Scientist: The target is a Rep family protein from Microbacteriaceae.

Target sequence: MGAPEETRPQGTTGLEEFESGRPRRFQVASQTLTRDLIADALDRPNVVRFAAIVHDKDPGVRTHSHVVLELNDGRTLQTVANMLRVPLVLVRSVVGKRGDTHSFARAVRYLTHESPTEQAKGKYRYPDAEVFASAGYEWRAEIDALSARGGFLPPLLERLKLQVFSGERSAHTVREEHPYLYLRHAAAFDSLEKRFMTEFATAAQREVRLEEMRRRAAARG

Starting minibinder sequence: SDLDLVLFIIQVDDNPDFYRYMKKRLKKVLKNGDLSSSDKKKIKKIIKYLKELIKDYKKEEEER

Predicted starting complex, target first:
């Protein structure tokens, strides 16, 4: 009497692999993958490179891992799901718009939550040291080099967010110069300015902004 | 369940290509699935949420 109990032959919702291609580049998010499981699964000759992280400091979110990997040849999503021992639904190809040569680096940049868009959502910025990668993959240097060349240069909205996050432009200036964009994205601009003021601004920079605010209030006065 | 995993990915990954892919797939499951009333309701809510996320992302692209 050792036969397995009833086996259900179906996926619970029918969320089988939808993508039919054989990409070379993949990203995975998983609640079951640990650092050791990822490193062990991807220590293989056909893995060209990977970068991964454990996210355990996201408010209101269970601990999970992100993995970005490239294989030496095209494979199905199911092949990667089997390699990592994760459900197929968690595996996606790394794709960009046609002609986008930076989609892999963009996926790796996401691992730390470093982009202004993610910071505006209040996400924890993971230290670079928490990222682990395949031997010889200088992921930080690649991202920094592409950033310096404008490889991640975003549309106007993202450029304005970067300027507010760096302190180059106040949220008030964005409102004055781009009122429609500001109205649509005010929470993000205000959050980025708050993050700049509390986390990065020097005392001199804070005083300049406070003086501007006092001057504006007096002028209404 | 696979629906719980979908919600997990939406929560931890801000990717409009995933949102479009998953919306399309979930619509197929609604058409072809032998689903409980509870599962149908949950899938419809996820599709609505995905539509809103896609809409917000398209507006950001239009502002460039």
């Amino acid at each position: 009497m050792g036969a397995p109990e009833e086996t259900r032959p179906q996926g619970t919702t029918g969320l089988e692999e939808f993508e039919s291609g054989r990409p070379r580049r993949f990203q995975v998010a998983s609640q079951t993958l640990t650092r050791d499981l990822i490193a062990d699964a991807l220590d293989r000759p056909n893995v060209v490179r990977f970068a991964a992280i454990v996210h355990d400091k996201d408010p209101g979110v269970r601990t999970h891992s992100h993995v970005v990997l490239e294989l030496n040849d095209g494979r199905t999503l199911q092949t990667v799901a089997n390699m990592l021992r994760v459900p197929l639904v968690l595996v996606r190809s790394v794709v960009g718009k046609r002609g986008d040569t930076h989609s892999f680096a963009r996926a790796v940049r996401y691992l730390t939550h470093e982009s202004p868009t993610e910071q505006a959502k209040g996400k924890y910025r993971y230290p670079d040291a928490e990222v682990f990668a395949s031997a010889g993959y200088e992921w930080r240097a690649e991202i920094d080099a592409l950033s310096a060349r404008g490889g991640f240069l975003p549309p106007l909205l993202e450029r304005l967010k970067l300027q507010v996050f760096s302190g180059e432009r106040s949220a008030h200036t964005v409102r004055e110069e781009h009122p429609y964009l500001y109205l649509r994205h005010a929470a993000a601009f205000d959050s980025l300015e708050k993050r700049f003021m509390t986390e990065f601004a020097t005392a001199a920079q804070r005083e300049v902004r406070l003086e501007e605010m006092r001057r504006r209030a007096a002028a209404r006065g | 369940s696979d629906l719980d995993l979908v919600l997990f990915i939406i929560q931890v990954d801000d990717n409009p290509d995933f949102y479009r892919y998953m919306k399309k797939r979930l619509k197929k499951v609604l058409k072809n699935g032998d689903l409980s009333s509870s599962d149908k309701k949950k899938i419809k809510k996820i599709i609505k949420y995905l539509k809103e996320l896609i809409k917000d992302y398209k507006k950001e692209e239009e502002e460039r």

Colleague: All structures and binding outcomes here are computed predictions, not measurements.

Scientist: What does Tyr21Arg do in the binder's second helix?

Colleague: Predicted affinity increases. The tyrosine rests against target Phe18, whereas arginine forms a salt bridge with neighbouring Glu19, so charge pairing probably helps. This candidate becomes the template, the best design so far, on which further mutations are made and judged.

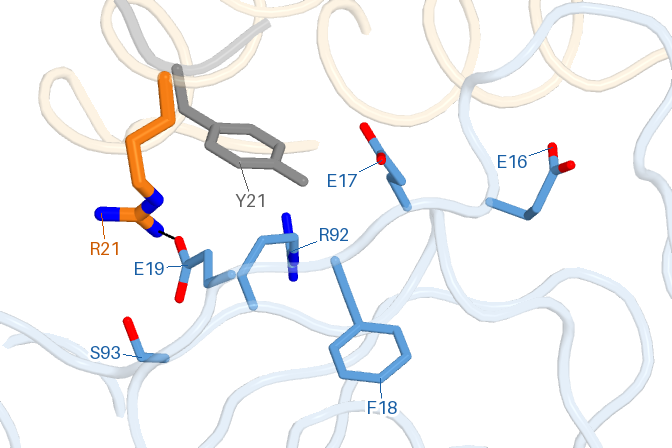
Tyr21Arg near target Phe18 and Glu19, with the old side chain gray, the new one orange and target residues blue. The close-ups each come from a single predicted structure, whose polar contacts are dashed; the text goes by what most predictions agree on, which may be fewer bonds.

Scientist: What about reversing that charge with Arg21Glu?

Colleague: It is predicted to bind more weakly. Glutamate touches target Phe18 but cannot keep the salt bridge to Glu19, which is also negative. Arg21 stays.

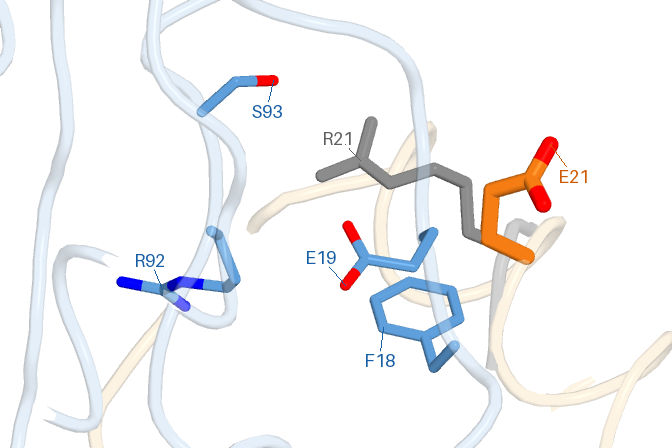
Arg21Glu beside target Phe18 and Glu19.

Scientist: And Phe18Tyr, at the binder's own position 18?

Colleague: Predicted affinity increases sharply, and Tyr18 joins the template. The ring still lies against target Arg92 and now meets target Phe18 too. Elsewhere, binder Asn15 gains a hydrogen bond to target Gln27, while binder Glu60 hydrogen-bonds to target Thr117 and pairs with Lys161. The added hydroxyl has no clear bonding partner, so the benefit may come from better overall seating.

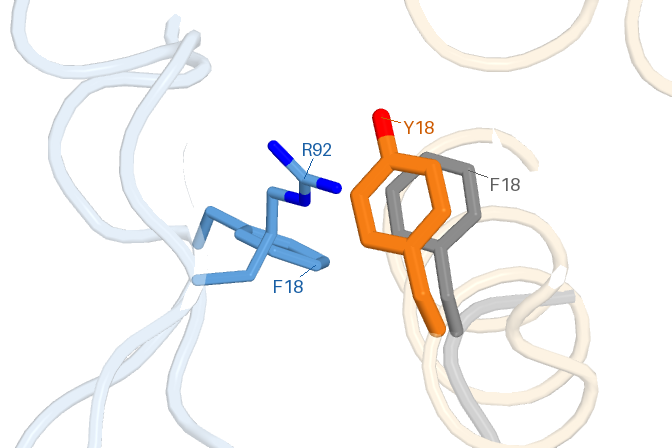
Binder Phe18Tyr with target Phe18 and Arg92.

Scientist: How does Ile9Ala fare in the first helix?

Colleague: It is predicted to be very damaging. Isoleucine fits against target Ala29, Leu90 and Arg92, while alanine only grazes Leu90. Contacts shift elsewhere too, but in this template they apparently cannot make up for the lost packing.

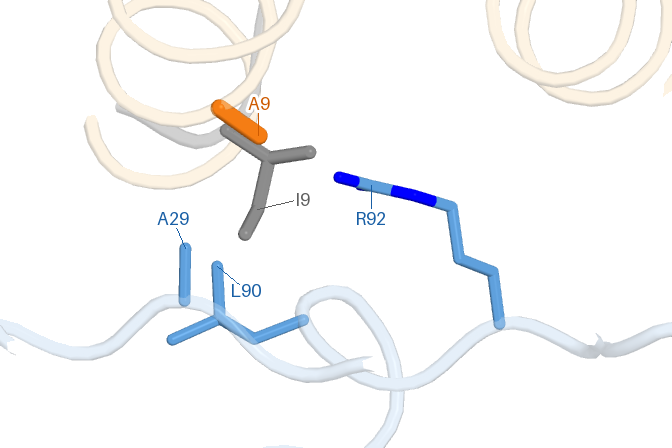
Ile9Ala facing target Ala29, Leu90 and Arg92.

Scientist: And a larger residue there, Ile9Tyr?

Colleague: Predicted affinity decreases. Tyrosine keeps the isoleucine's partners and adds a hydrogen bond to the backbone of target Gln27, so its own contacts don't explain the drop. Binder Asp2 does come close to target Glu16, a possible source of repulsion.

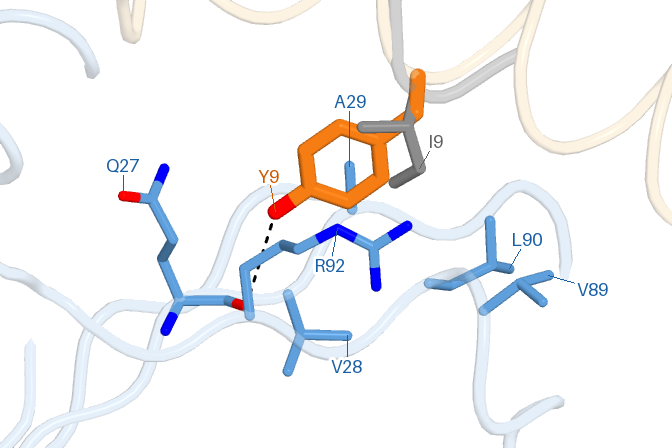
Ile9Tyr among target Gln27, Ala29, Leu90 and Arg92.

Scientist: What happens next door with Phe8Arg?

Colleague: The candidate is predicted to bind far more weakly. Phenylalanine nestles among target Ala29, Ser30, Gln31, His64 and Leu90; with arginine, the binder cannot be placed reliably. A flexible, charged chain is probably a poor substitute for a nonpolar ring in that patch.

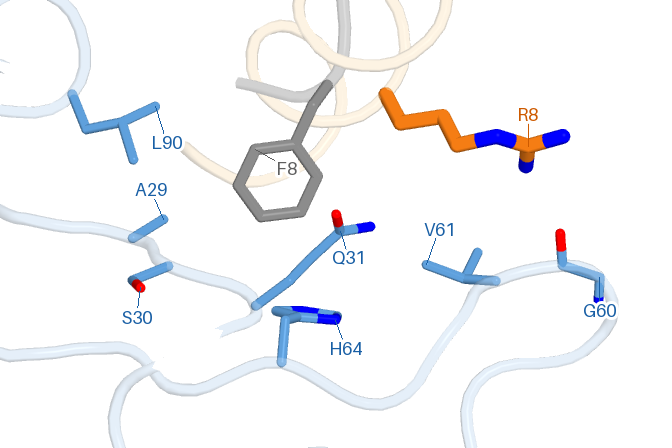
Phe8Arg laid onto the earlier pose, near target Ala29, Gln31, His64 and Leu90.

Scientist: What about Met22Arg, in the second helix?

Colleague: Predicted affinity decreases steeply. Methionine lies against target Leu15 and Phe18, whereas arginine hydrogen-bonds to the Leu15 backbone. The binder shifts, and its Tyr18 loses touch with target Phe18. In this setting, the new bond seems not to repay the disturbed packing.

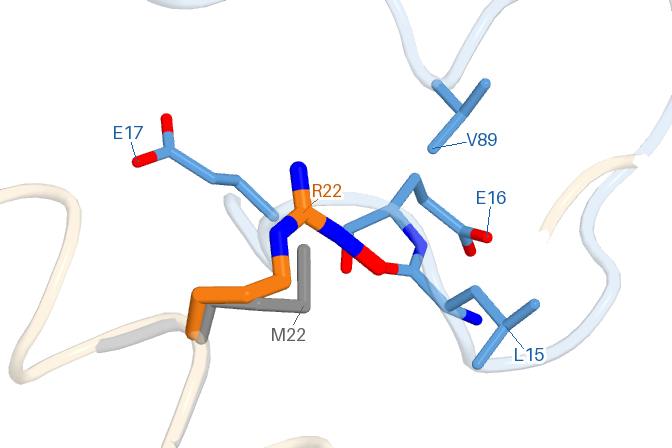
Met22Arg near target Leu15, Glu16 and Val89, with the old binder laid onto the new pose.

Scientist: How does Leu5Val + Lys45Glu + Glu60Ile do?

Colleague: The combination is predicted to be very damaging, and its pose is uncertain. In the template, binder Leu5 sits against target Pro87, Val89 and Leu90, and binder Glu60 engages target Thr117 and Lys161. Binder Lys45 has no steady partner. Lost packing or charge pairing could be responsible, but the effects can't be separated here.

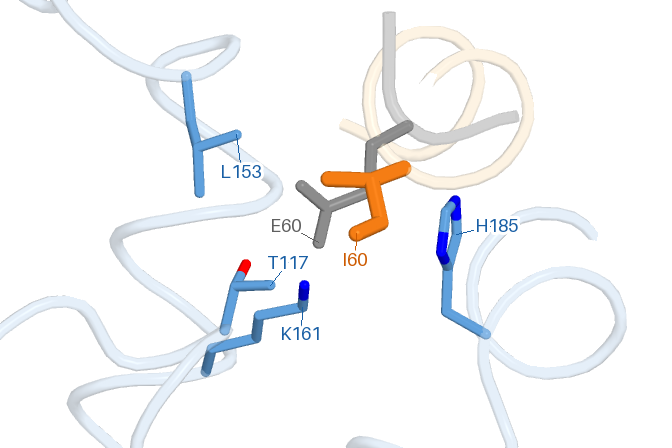
Glu60Ile laid onto the earlier pose, near target Thr117 and Lys161.

Scientist: And Leu5Ala + Val12Thr + Arg25His?

Colleague: Predicted affinity decreases greatly, with no dependable placement. Besides shortening Leu5, this makes binder position 12 more polar where valine meets target His64 and His66. It also replaces Arg25, which pairs with target Glu17, touches Phe18 and hydrogen-bonds to the Gly14 backbone. Any of these changes could contribute.

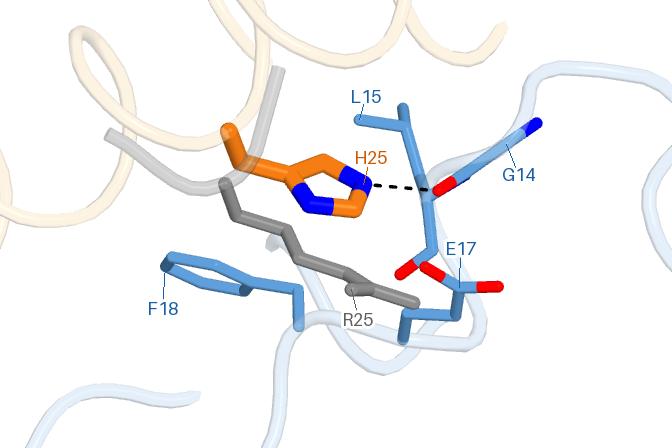
Arg25His beside target Gly14, Glu17 and Phe18.

Scientist: What does Arg25Asp do alone?

Colleague: It is predicted to bind much more weakly, and the pose is again unresolved. Aspartate is probably too short to reach the backbone of target Gly14, and it would put negative charge near Glu17.

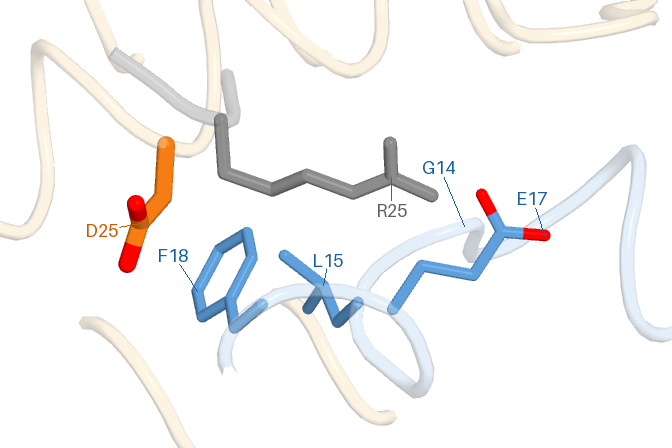
Arg25Asp beside target Gly14, Leu15 and Glu17.

Scientist: What about Leu3Arg + Asp14Glu + Leu35Phe?

Colleague: Together they are predicted to be highly damaging. In the template, binder Leu3 contacts target Thr13, which binder Leu35 just brushes. Binder Asp14 rests on target Tyr110, near the like-charged Glu118. The candidate has no trustworthy pose, so the cause remains open.

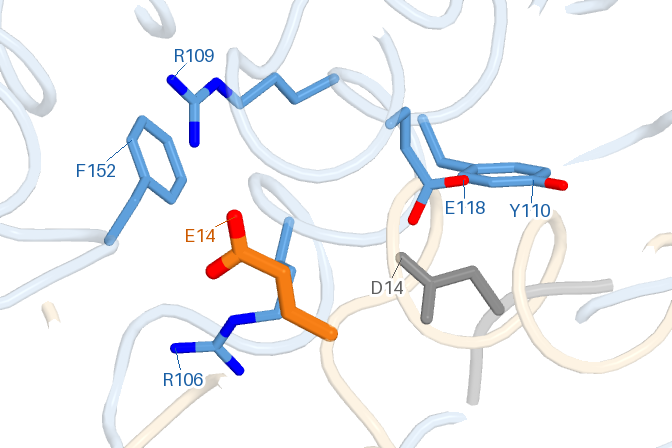
Asp14Glu laid onto the earlier pose, near target Tyr110 and Glu118.

Scientist: And Asp39Leu, in the third helix?

Colleague: Predicted affinity decreases. A glancing contact with target Gly11 becomes one with Thr13, which explains little. The cost may be indirect: binder Ile9 loses target Ala29, and binder Glu62 loses its salt bridge to target Arg184.

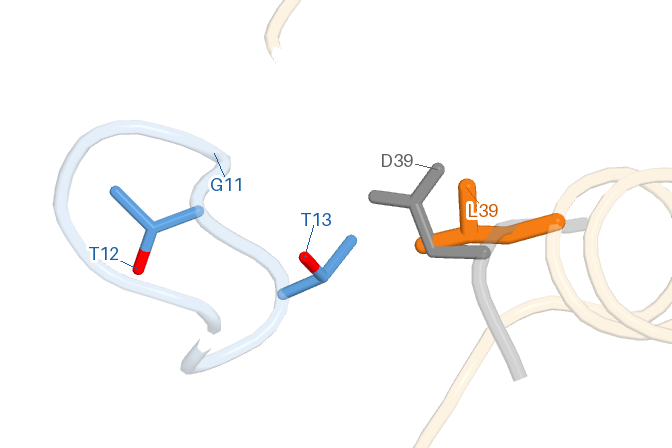
Asp39Leu near target Gly11, Thr12 and Thr13.

Scientist: How does Leu3Met compare with the template?

Colleague: It is predicted to bind far more weakly. The side chain moves from target Thr13 to Leu15, a plausible hydrophobic partner, so the trouble may lie elsewhere. Binder Asp2 and Asp14 lose contact with target Val89 and Tyr110 respectively, and binder Glu60 loses its hydrogen bond to target Thr117.

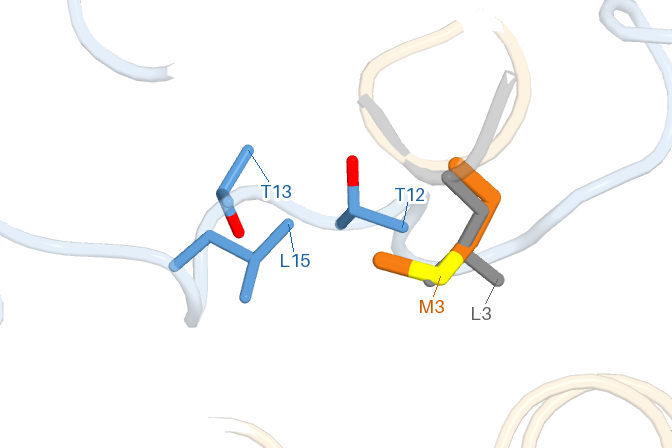
Leu3Met beside target Thr13 and Leu15.

Scientist: What happens with Ile9Ala + Met22Arg + Arg25Gln?

Colleague: The combination is predicted to be advantageous, and all three enter the template. Gln25 gives up the salt bridge to target Glu17 but hydrogen-bonds to the backbones of Gly14 and Leu15, lying against Leu15 and Phe18. Binder Arg22 keeps methionine's contact with target Phe18 and bonds to the Val89 backbone. Binder Ala9 only skims target Leu90 and Arg92, while binder Tyr57 gains a hydrogen bond to target Glu118.

Ile9Ala and Met22Arg are each predicted to be very damaging alone, so their effects seem to depend on context. Perhaps glutamine occupies the target's Leu15 backbone and steers Arg22 toward a better partner, but no candidate isolates Arg25Gln.

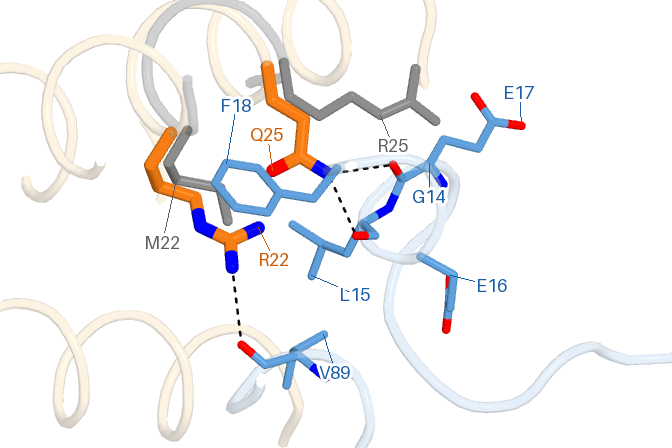
Arg25Gln and Met22Arg with target Gly14, Leu15, Phe18 and Val89.

Scientist: On that template, what does Glu60Ile do by itself?

Colleague: Predicted affinity decreases sharply. Glutamate hydrogen-bonds to target Thr117, touches Leu157 and pairs with Lys161, while isoleucine finds no lasting partner. Binder Tyr57 also loses its hydrogen bonds to target Glu118 and Lys121, suggesting that Glu60 helps anchor the third helix.

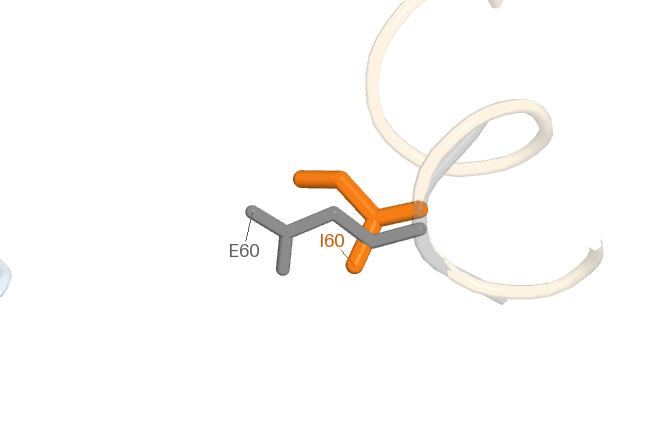
Glu60Ile with the old binder laid onto the new pose and no target residue close enough to draw.

Scientist: And Leu3Ser?

Colleague: That is predicted to be severely damaging. Leu3 now rests against target Leu15, and with serine the binder's position becomes uncertain. A small polar side chain probably cannot supply leucine's hydrophobic fit.

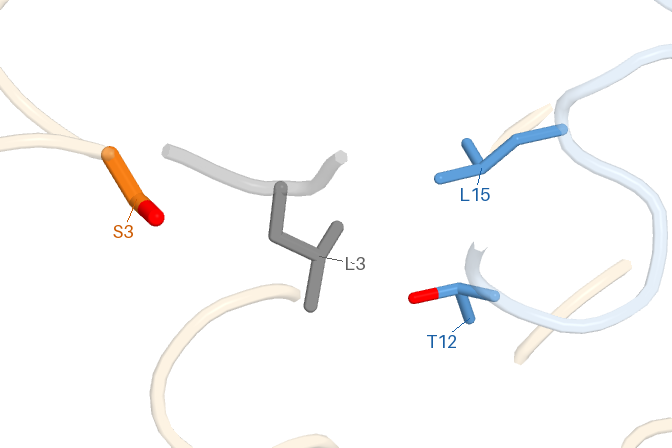
Leu3Ser laid onto the earlier pose, near target Thr12 and Leu15.

Scientist: What about its neighbour, with Asp2Thr?

Colleague: It is predicted to be tolerated, with essentially no change, so the template keeps Asp2. Threonine retains target Val89, adds Leu15 and removes the like charge near Glu16. However, binder Glu63 and Arg64 lose contact with target Pro154 and Leu153 respectively, which may offset any gain.

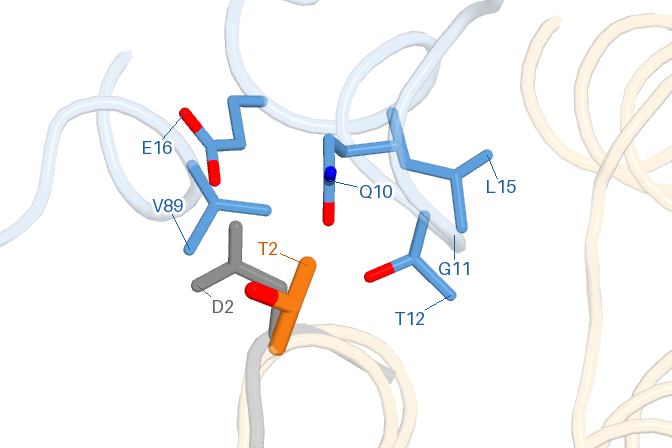
Asp2Thr near target Leu15, Glu16 and Val89.

Scientist: How does Arg21Phe fare?

Colleague: This candidate is predicted to bind much more weakly. Phenylalanine still touches target Phe18 but forfeits the Glu19 salt bridge, and binder Tyr18 and Tyr57 lose contacts too. Alongside tyrosine and glutamate at position 21, this suggests that the positive charge matters.

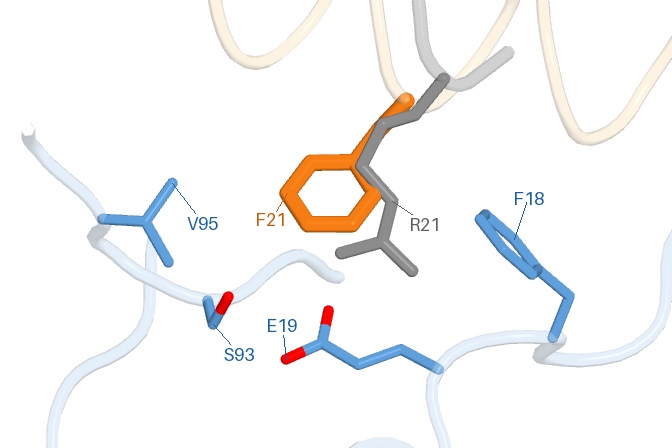
Arg21Phe beside target Phe18 and Glu19.

Scientist: Which design is best overall?

Colleague: The one carrying Ile9Ala + Phe18Tyr + Tyr21Arg + Met22Arg + Arg25Gln. It is predicted to bind far more tightly than the starting design, with a confidently modelled interface.

Final sequence: SDLDLVLFAIQVDDNPDYYRRRKKQLKKVLKNGDLSSSDKKKIKKIIKYLKELIKDYKKEEEER

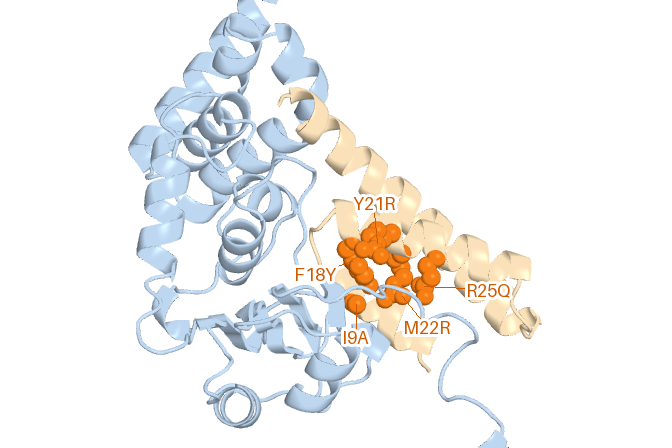
The whole final complex, with the target pale blue, the binder pale orange and side chains that differ from the start as orange spheres.

Scientist: So what does this target want from a binder?

Colleague: The predictions favor a hydrophobic face on the first helix: Leu3 against target Leu15, and the Phe8 ring against the target patch around Ala29, His64 and Leu90. Binder Leu5 and Val12 extend that face, though neither is changed alone.

On the second helix, they favor Tyr18 against target Phe18 and Arg92, and a positive Arg21 opposite target Glu19. Binder Arg22 and Gln25 donate hydrogen bonds to the target's backbone and are favored as a set with Ala9. On the third helix, the preference is for an acidic Glu60 facing target Thr117 and Lys161, with binder Tyr57, Glu62 and Glu63 adding polar contacts.

The predictions argue against acidic residues at binder positions 21 and 25, arginine at 8, isoleucine at 60, and methionine or serine at 3. They also caution against borrowing Ala9 or Arg22 alone from the combination in which they are favored.